# Substitutions in a minibinder against a Prunus SCP domain-containing protein

The target was an SCP domain-containing protein from Prunus.

Target sequence: MGSVAKFLLAFLCINIWPQATEALRFQFRVQTANAHDFLRVHNNARKQIGLPPLEWDEKLAEFARHTANLRAVSGCGMIHSNGPYGENIFWGGGKQLWGGRFAVKSWSHEKKFYNHKTNSCVPGHMCGHYTQIVWKDTKRVGCARAACTNGGGHLIICNYDPPGNWLGEKPY

Starting binder sequence: MSLTVDLGPDEDAADGITFRVRLHPDGTIQLRRVDNRPPSPALVERVRRRVRRHRLYPALVRRARPGRPVEVTYRVPA

Predicted starting complex, target first:
Amino acid sequence: MGSVAKFLLAFLCINIWPQATEALRFQFRVQTANAHDFLRVHNNARKQIGLPPLEWDEKLAEFARHTANLRAVSGCGMIHSNGPYGENIFWGGGKQLWGGRFAVKSWSHEKKFYNHKTNSCVPGHMCGHYTQIVWKDTKRVGCARAACTNGGGHLIICNYDPPGNWLGEKPY
Amino acid sequence: MSLTVDLGPDEDAADGITFRVRLHPDGTIQLRRVDNRPPSPALVERVRRRVRRHRLYPALVRRARPGRPVEVTYRVPA
Repeated sequence: MGSVAKFLLAFLCINIWPQATEALRFQFRVQTANAHDFLRVHNNARKQIGLPPLEWDEKLAEFARHTANLRAVSGCGMIHSNGPYGENIFWGGGKQLWGGRFAVKSWSHEKKFYNHKTNSCVPGHMCGHYTQIVWKDTKRVGCARAACTNGGGHLIICNYDPPGNWLGEKPY
Repeated sequence: MSLTVDLGPDEDAADGITFRVRLHPDGTIQLRRVDNRPPSPALVERVRRRVRRHRLYPALVRRARPGRPVEVTYRVPA
């Protein structure tokens, strides 16, 4: 590859990049599932009760991505990985592109069913997604989104380390 | 550090309730339910009892160290 060929390849990448960037920016403005979106909503929930923020962990995000991709091609079920991490799973169907902020907000809204004084949840409801988000000993989070094949919808998975939701223990 | 050992009954538990279990060297057993749903207190105590009585429990707990519990999986039939 001569100097002219290297220059032409760089020039083509530069000229194509603005169009790809515009498509990516459109995705980020409408329905994004990146680390910033996931972290901000997690850490907003933790700040409300005085907890230190979680840190993003790419190893956890890779684990979540692997699980989400496997489930997305095998029926898109909300099936837990059975790995060593805490785990929250969201599925959204229909024509809508589901985003990371929405998924984490949905889990965080379980706070309204959670009674901290008794460490209990209103019967018939779930609180375990919220209690994992606000688990005091959890330090790291990583998340990913996968599109369901041939059935529509999206899976969004977050993994947490150290895992929370140990029975009999309060999250905070 | 995780071991994938099914300590539940010998029967198929594919649709059962899955717990992650931490075995501590002091004999403490921590449980969390994988699907984040609240189990009854009776189920929790039954799981703890069956884990402690499992034939592999003495060997597994001997591998635990302070700060390094042994993690295993326990399934309860549906």

All structures and binding outcomes described here were predicted computationally, and none was measured.

## The binder's strands and helix

The first mutant evaluated was Ala42Pro, and it was predicted to bind as tightly as the starting design. Neither alanine nor proline at this position in the binder's first helix made a lasting contact with the target. The starting design remained the parent sequence, the best design so far and the basis of the next mutant.

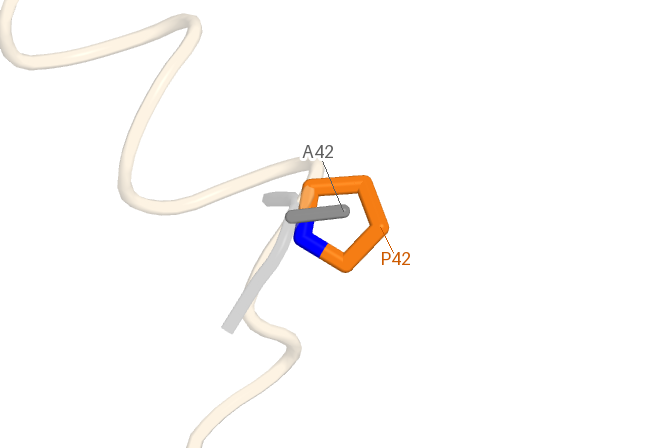
Ala42Pro is shown with the old side chain in gray and the new one in orange, with no target residue (blue in other close-ups) near enough to be drawn. Dashes in these pictures mark polar contacts in a single prediction; the text goes by what most predictions agree on, which may be fewer bonds.

For Arg20Tyr, the prediction was weaker binding. Arg20, in the binder's second strand, only grazed target Gly83, Pro84 and Trp166, yet the tyrosine mutant could not be placed reliably on the target. The charge or flexibility of arginine may have mattered more than these light contacts suggested, and it was retained.

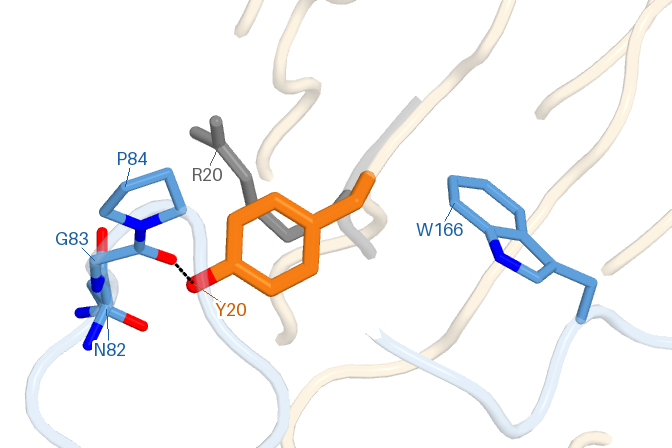
Arg20Tyr is shown with target Asn82, Gly83, Pro84 and Trp166.

The Leu31Tyr substitution appeared to hurt modelled binding. Leu31, in the binder's third strand, formed a main-chain hydrogen bond with the backbone of target Leu167. Tyrosine preserved that bond and added packing against Leu167, so the contacts did not explain the decline. The substitution was discarded.

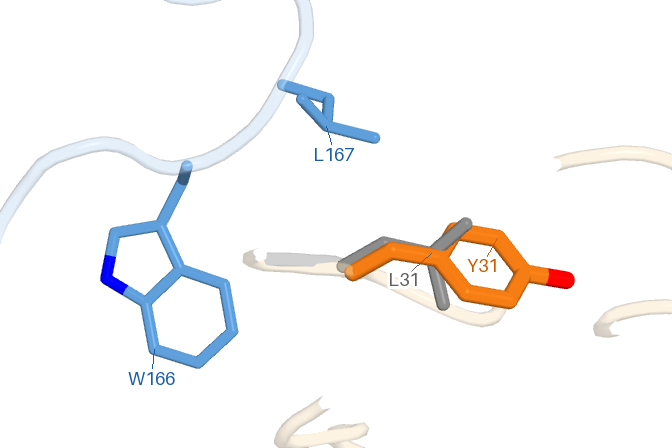
Leu31Tyr is shown with target Trp166 and Leu167.

Val76Ile was predicted to improve binding. Neither residue at this site in the binder's fourth strand engaged the target consistently, so any benefit was presumably indirect. Isoleucine keeps the β-branching that suits a strand and may have filled space within the binder more fully. This mutant became the parent sequence.

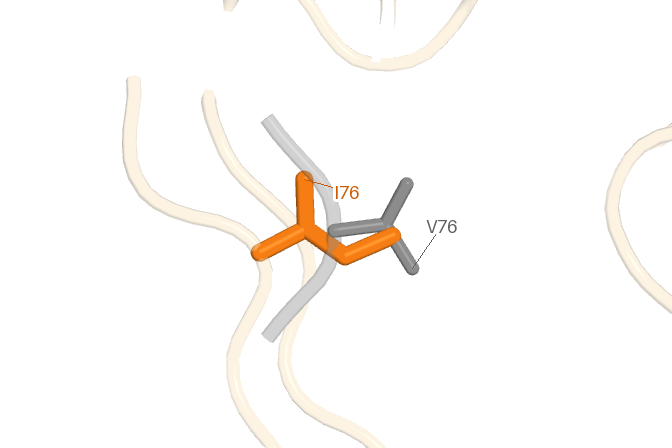
Val76Ile is shown with no target residue close enough to be drawn.

The next mutant, Thr18Val+Arg49Glu, was computed to bind more tightly than the parent sequence. In the binder's second strand, Thr18 had lacked a stable target contact, whereas valine, with a methyl in place of the hydroxyl, rested against target Asn82. Helix position 49 reversed its charge without engaging the target in either form. The substitutions were not tested separately, so neither could be credited alone, and both were carried forward.

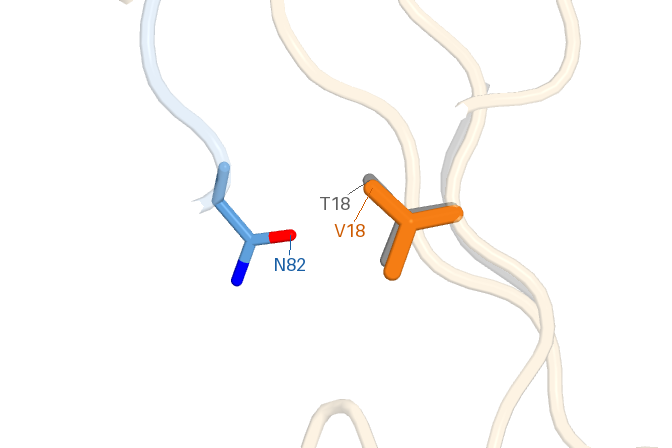
Thr18Val is shown with target Asn82.

## Around target Trp166, Leu167 and Met126

In brief, Arg22Leu gave weaker predicted binding. Both side chains at this second-strand position lay against target Trp166. Binder Phe19 and Val44 gained contact with target Leu167, but binder Asn36 lost a hydrogen bond to target Asn88. That loss may have contributed, and arginine can also offer a tryptophan ring a cation–π interaction that leucine cannot. Arg22 was kept.

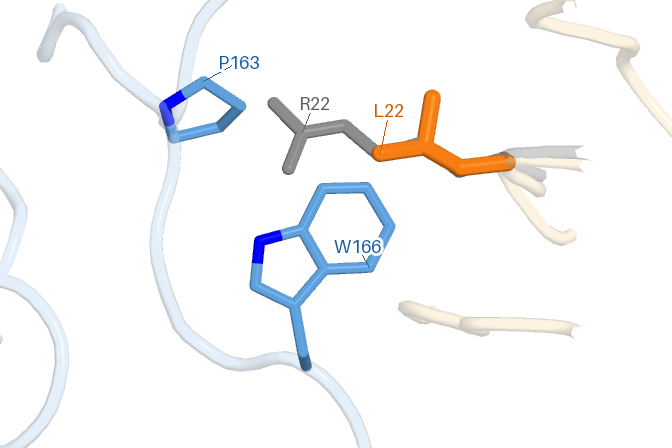
Arg22Leu is shown with target Pro163 and Trp166.

The Pro39Met substitution seemed to help binding in the predictions. This binder loop position leaned on target Leu167 before and after the change, and binder Val44 now joined it from the helix. A flexible, nonpolar methionine may have let the loop and helix settle more closely around the target leucine. Met39 entered the parent sequence.

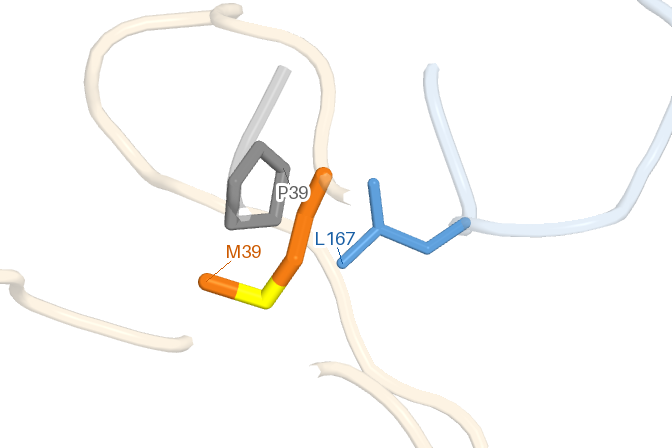
Pro39Met is shown with target Leu167.

Arg37Lys made no appreciable difference to predicted binding. Lysine in this binder loop lay against target Met126, as arginine had. Both have a long aliphatic stem and a positive tip, which plausibly made them interchangeable beside a methionine. The parent sequence was unchanged.

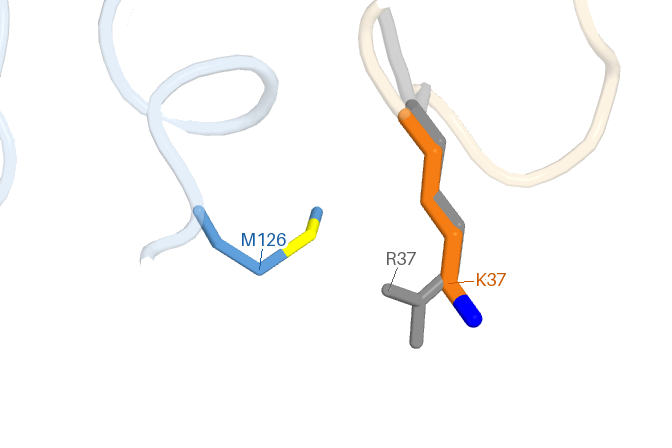
Arg37Lys is shown with target Met126.

When Ile29Leu was evaluated, the mutant was modelled as binding about as tightly as the parent sequence. Neither isomer at this third-strand position held a contact with the target. Elsewhere, binder Leu31 gained packing against target Leu167, and binder Arg48 gained a hydrogen bond to the Leu167 backbone. These additions brought no evident benefit, and Ile29 stayed.

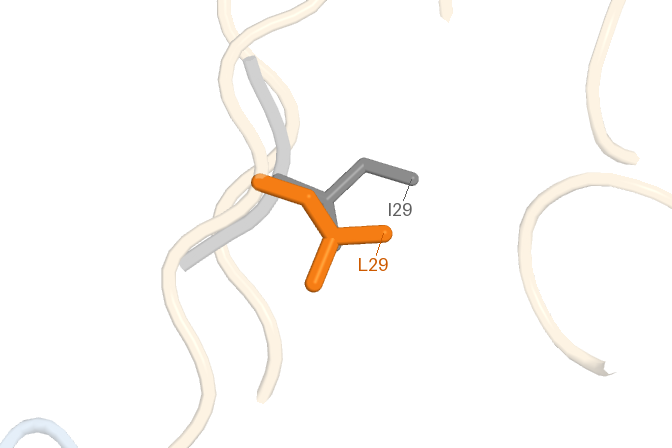
Ile29Leu is shown with no target residue near enough to be drawn.

The predicted result for Arg48Phe was poorer binding. Arg48, in the binder's first helix, only brushed target Leu167, whereas phenylalanine packed against it, as did binder Leu31 in this mutant. The added hydrophobic contact apparently failed to compensate for something that arginine provided, and the substitution was not adopted.

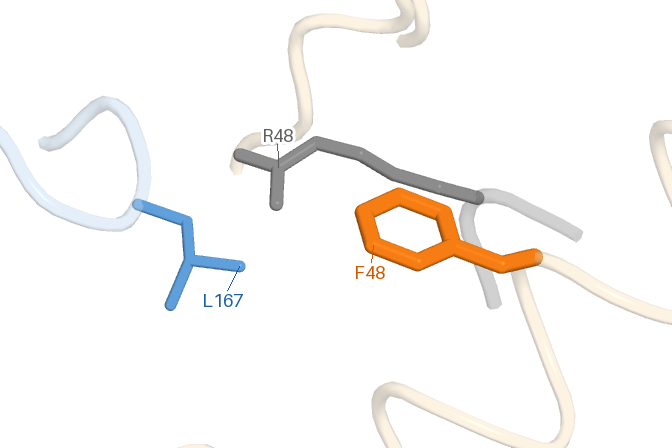
Arg48Phe is shown with target Leu167.

The Arg48Leu substitution also appeared to hurt computed binding. Leucine gave up even the light contact with target Leu167. Since both nonpolar replacements fared worse, whether or not they reached the target, the charge or hydrogen-bonding capacity of arginine may have been useful here. Arg48 remained.

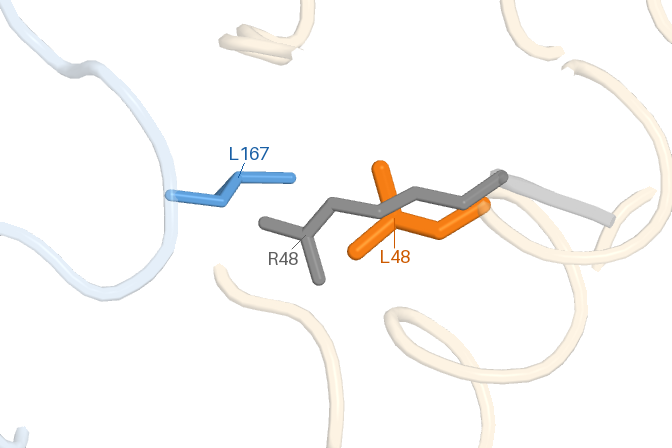
Arg48Leu is shown with target Leu167.

## The third strand, adjoining loop and helix

Arg33Tyr was predicted to impair binding severely. Arg33, in the binder's third strand, had only marginal contact with target Leu167, and tyrosine made no persistent target contact. Binder Arg37 also lost its packing against target Met126. This suggested a disturbance of the adjoining loop, although the direct contacts did not explain so large an effect. Arg33 was retained.

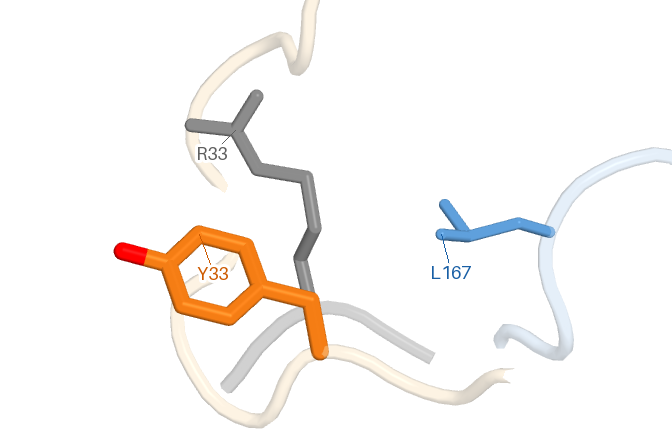
Arg33Tyr is shown with target Leu167.

Val34Arg yielded a mutant expected to bind about as tightly as the parent sequence. Arginine at this binder loop position maintained the packing of valine against target His80 and added a hydrogen bond to the backbone of target Ser81. Binder Arg32, however, lost its bond to the backbone of target Tyr85. The gain and loss may have cancelled, and Val34 was kept.

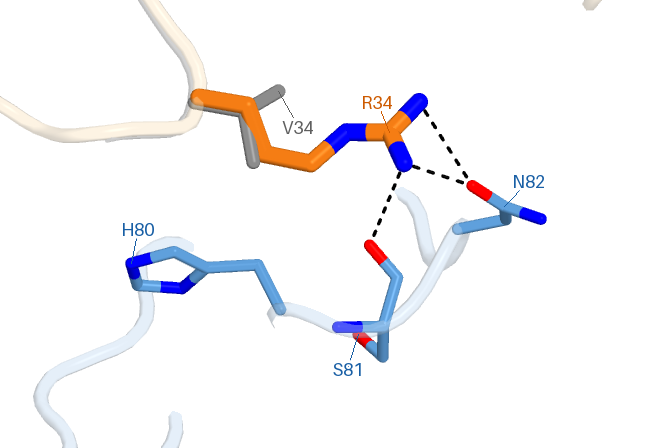
Val34Arg is shown with target His80, Ser81 and Asn82.

For Arg32Gly+Val44Met, the prediction was much weaker binding. Binder Arg32 had hydrogen-bonded to the backbone of target Pro84 and Tyr85 while lying against target Pro163 and Trp166. Glycine merely skimmed target Asn165, Trp166 and Leu167, whereas binder Met44 packed against Leu167 as valine had.

The binder also shifted on the target, and its Arg20 took over contacts with Tyr85, Pro163 and Trp166. Binder Asn36 lost its bond to the target Glu87 backbone, and binder Arg37 left target Met126. Removal of the Arg32 side chain was the more plausible cause, but it was not isolated. Neither substitution was kept.

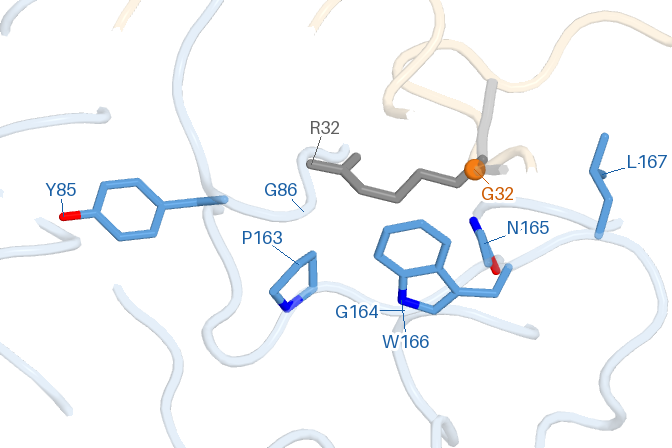
Arg32Gly is shown with target residues including Tyr85, Pro163, Asn165, Trp166 and Leu167.

The Arg22Tyr+Arg32Lys pair seemed to hurt predicted binding greatly. Both binder arginines had contacted target Trp166, but the mutant had no dependable bound arrangement from which to read new contacts. Lysine keeps the positive charge but lacks the flat guanidinium group that can bridge neighbouring backbone carbonyls, such as those of target Pro84 and Tyr85. Either substitution could have been responsible, especially as Arg22Leu had also fared worse, and both were discarded.

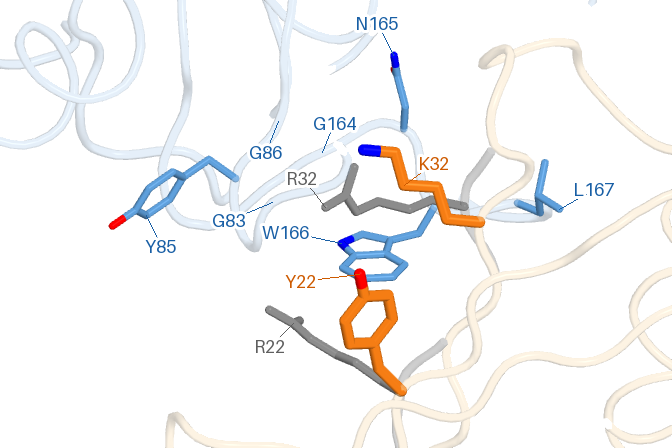
Arg22Tyr+Arg32Lys is shown with target residues including Gly83, Tyr85, Asn165, Trp166 and Leu167.

Leu31Trp was computed to impair binding. Like tyrosine earlier, tryptophan preserved the backbone hydrogen bond with target Leu167 and packed against that residue, but binder Val44 lost its own Leu167 contact. The two aromatic mutants together suggested that a bulky ring fitted this site less well than leucine, which was retained.

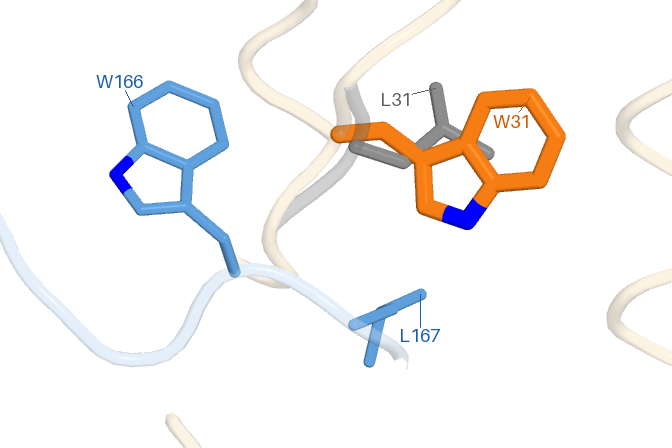
Leu31Trp is shown with target Trp166 and Leu167.

When Val47Tyr was evaluated, the mutant was predicted to bind more tightly than the parent sequence. Neither residue at this position in the binder's first helix had a sustained target contact, so the interface offered no direct explanation. Tyr47 was carried forward.

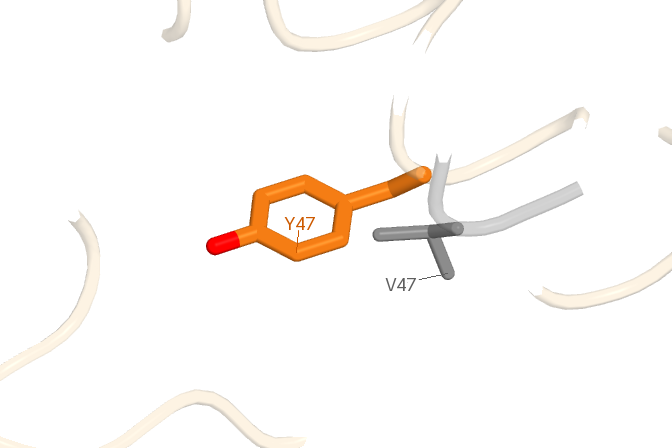
Val47Tyr is shown with no target residue close enough to be drawn.

## The interface as a whole

The best design overall carried Thr18Val+Pro39Met+Val47Tyr+Arg49Glu+Val76Ile. It was predicted to bind far better than the starting design, and its interface was modelled with confidence.

Final binder sequence: MSLTVDLGPDEDAADGIVFRVRLHPDGTIQLRRVDNRPMSPALVERYRERVRRHRLYPALVRRARPGRPVEVTYRIPA

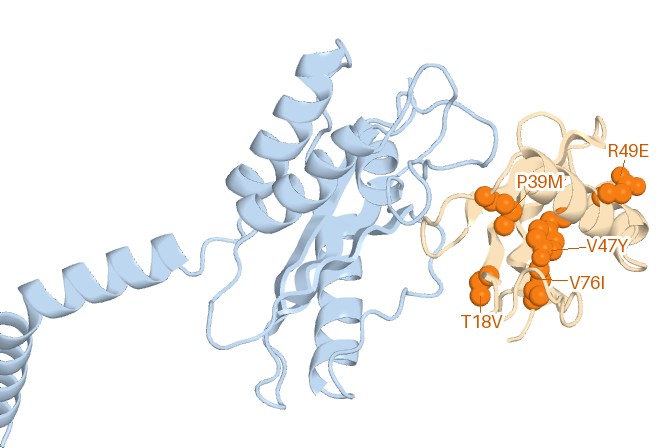
The whole final complex is shown with the target in pale blue, the binder in pale orange and the side chains that differ from the start as orange spheres.

The predictions favored a binder centred on the target loop containing Trp166 and Leu167. Binder Arg22, Gln30 and Arg32 lay against Trp166, with Gln30 hydrogen-bonded to target Glu169 and Arg32 to the backbone of target Pro84 and Tyr85. Target Leu167 paired with the backbone of binder Leu31 and met nonpolar side chains at binder Phe19, Met39 and Val44, with methionine preferred to proline at position 39.

In the binder loop, Asn36, which was never varied, hydrogen-bonded to target Asn88, Asn165 and the Glu87 backbone and rested on target Gly128. Binder position 34 accepted valine or arginine against target His80, and position 37 accepted arginine or lysine against target Met126.

The predictions favored keeping arginine at binder positions 20, 22, 33 and 48, even where its contact was light, and probably at 32, which was changed only in double mutants. They disfavored aromatic rings at positions 31 and 48, despite the added packing against target Leu167. They also favored Ile76 and Tyr47, neither of which engaged the target steadily, so direct contact alone was an incomplete guide to a better design.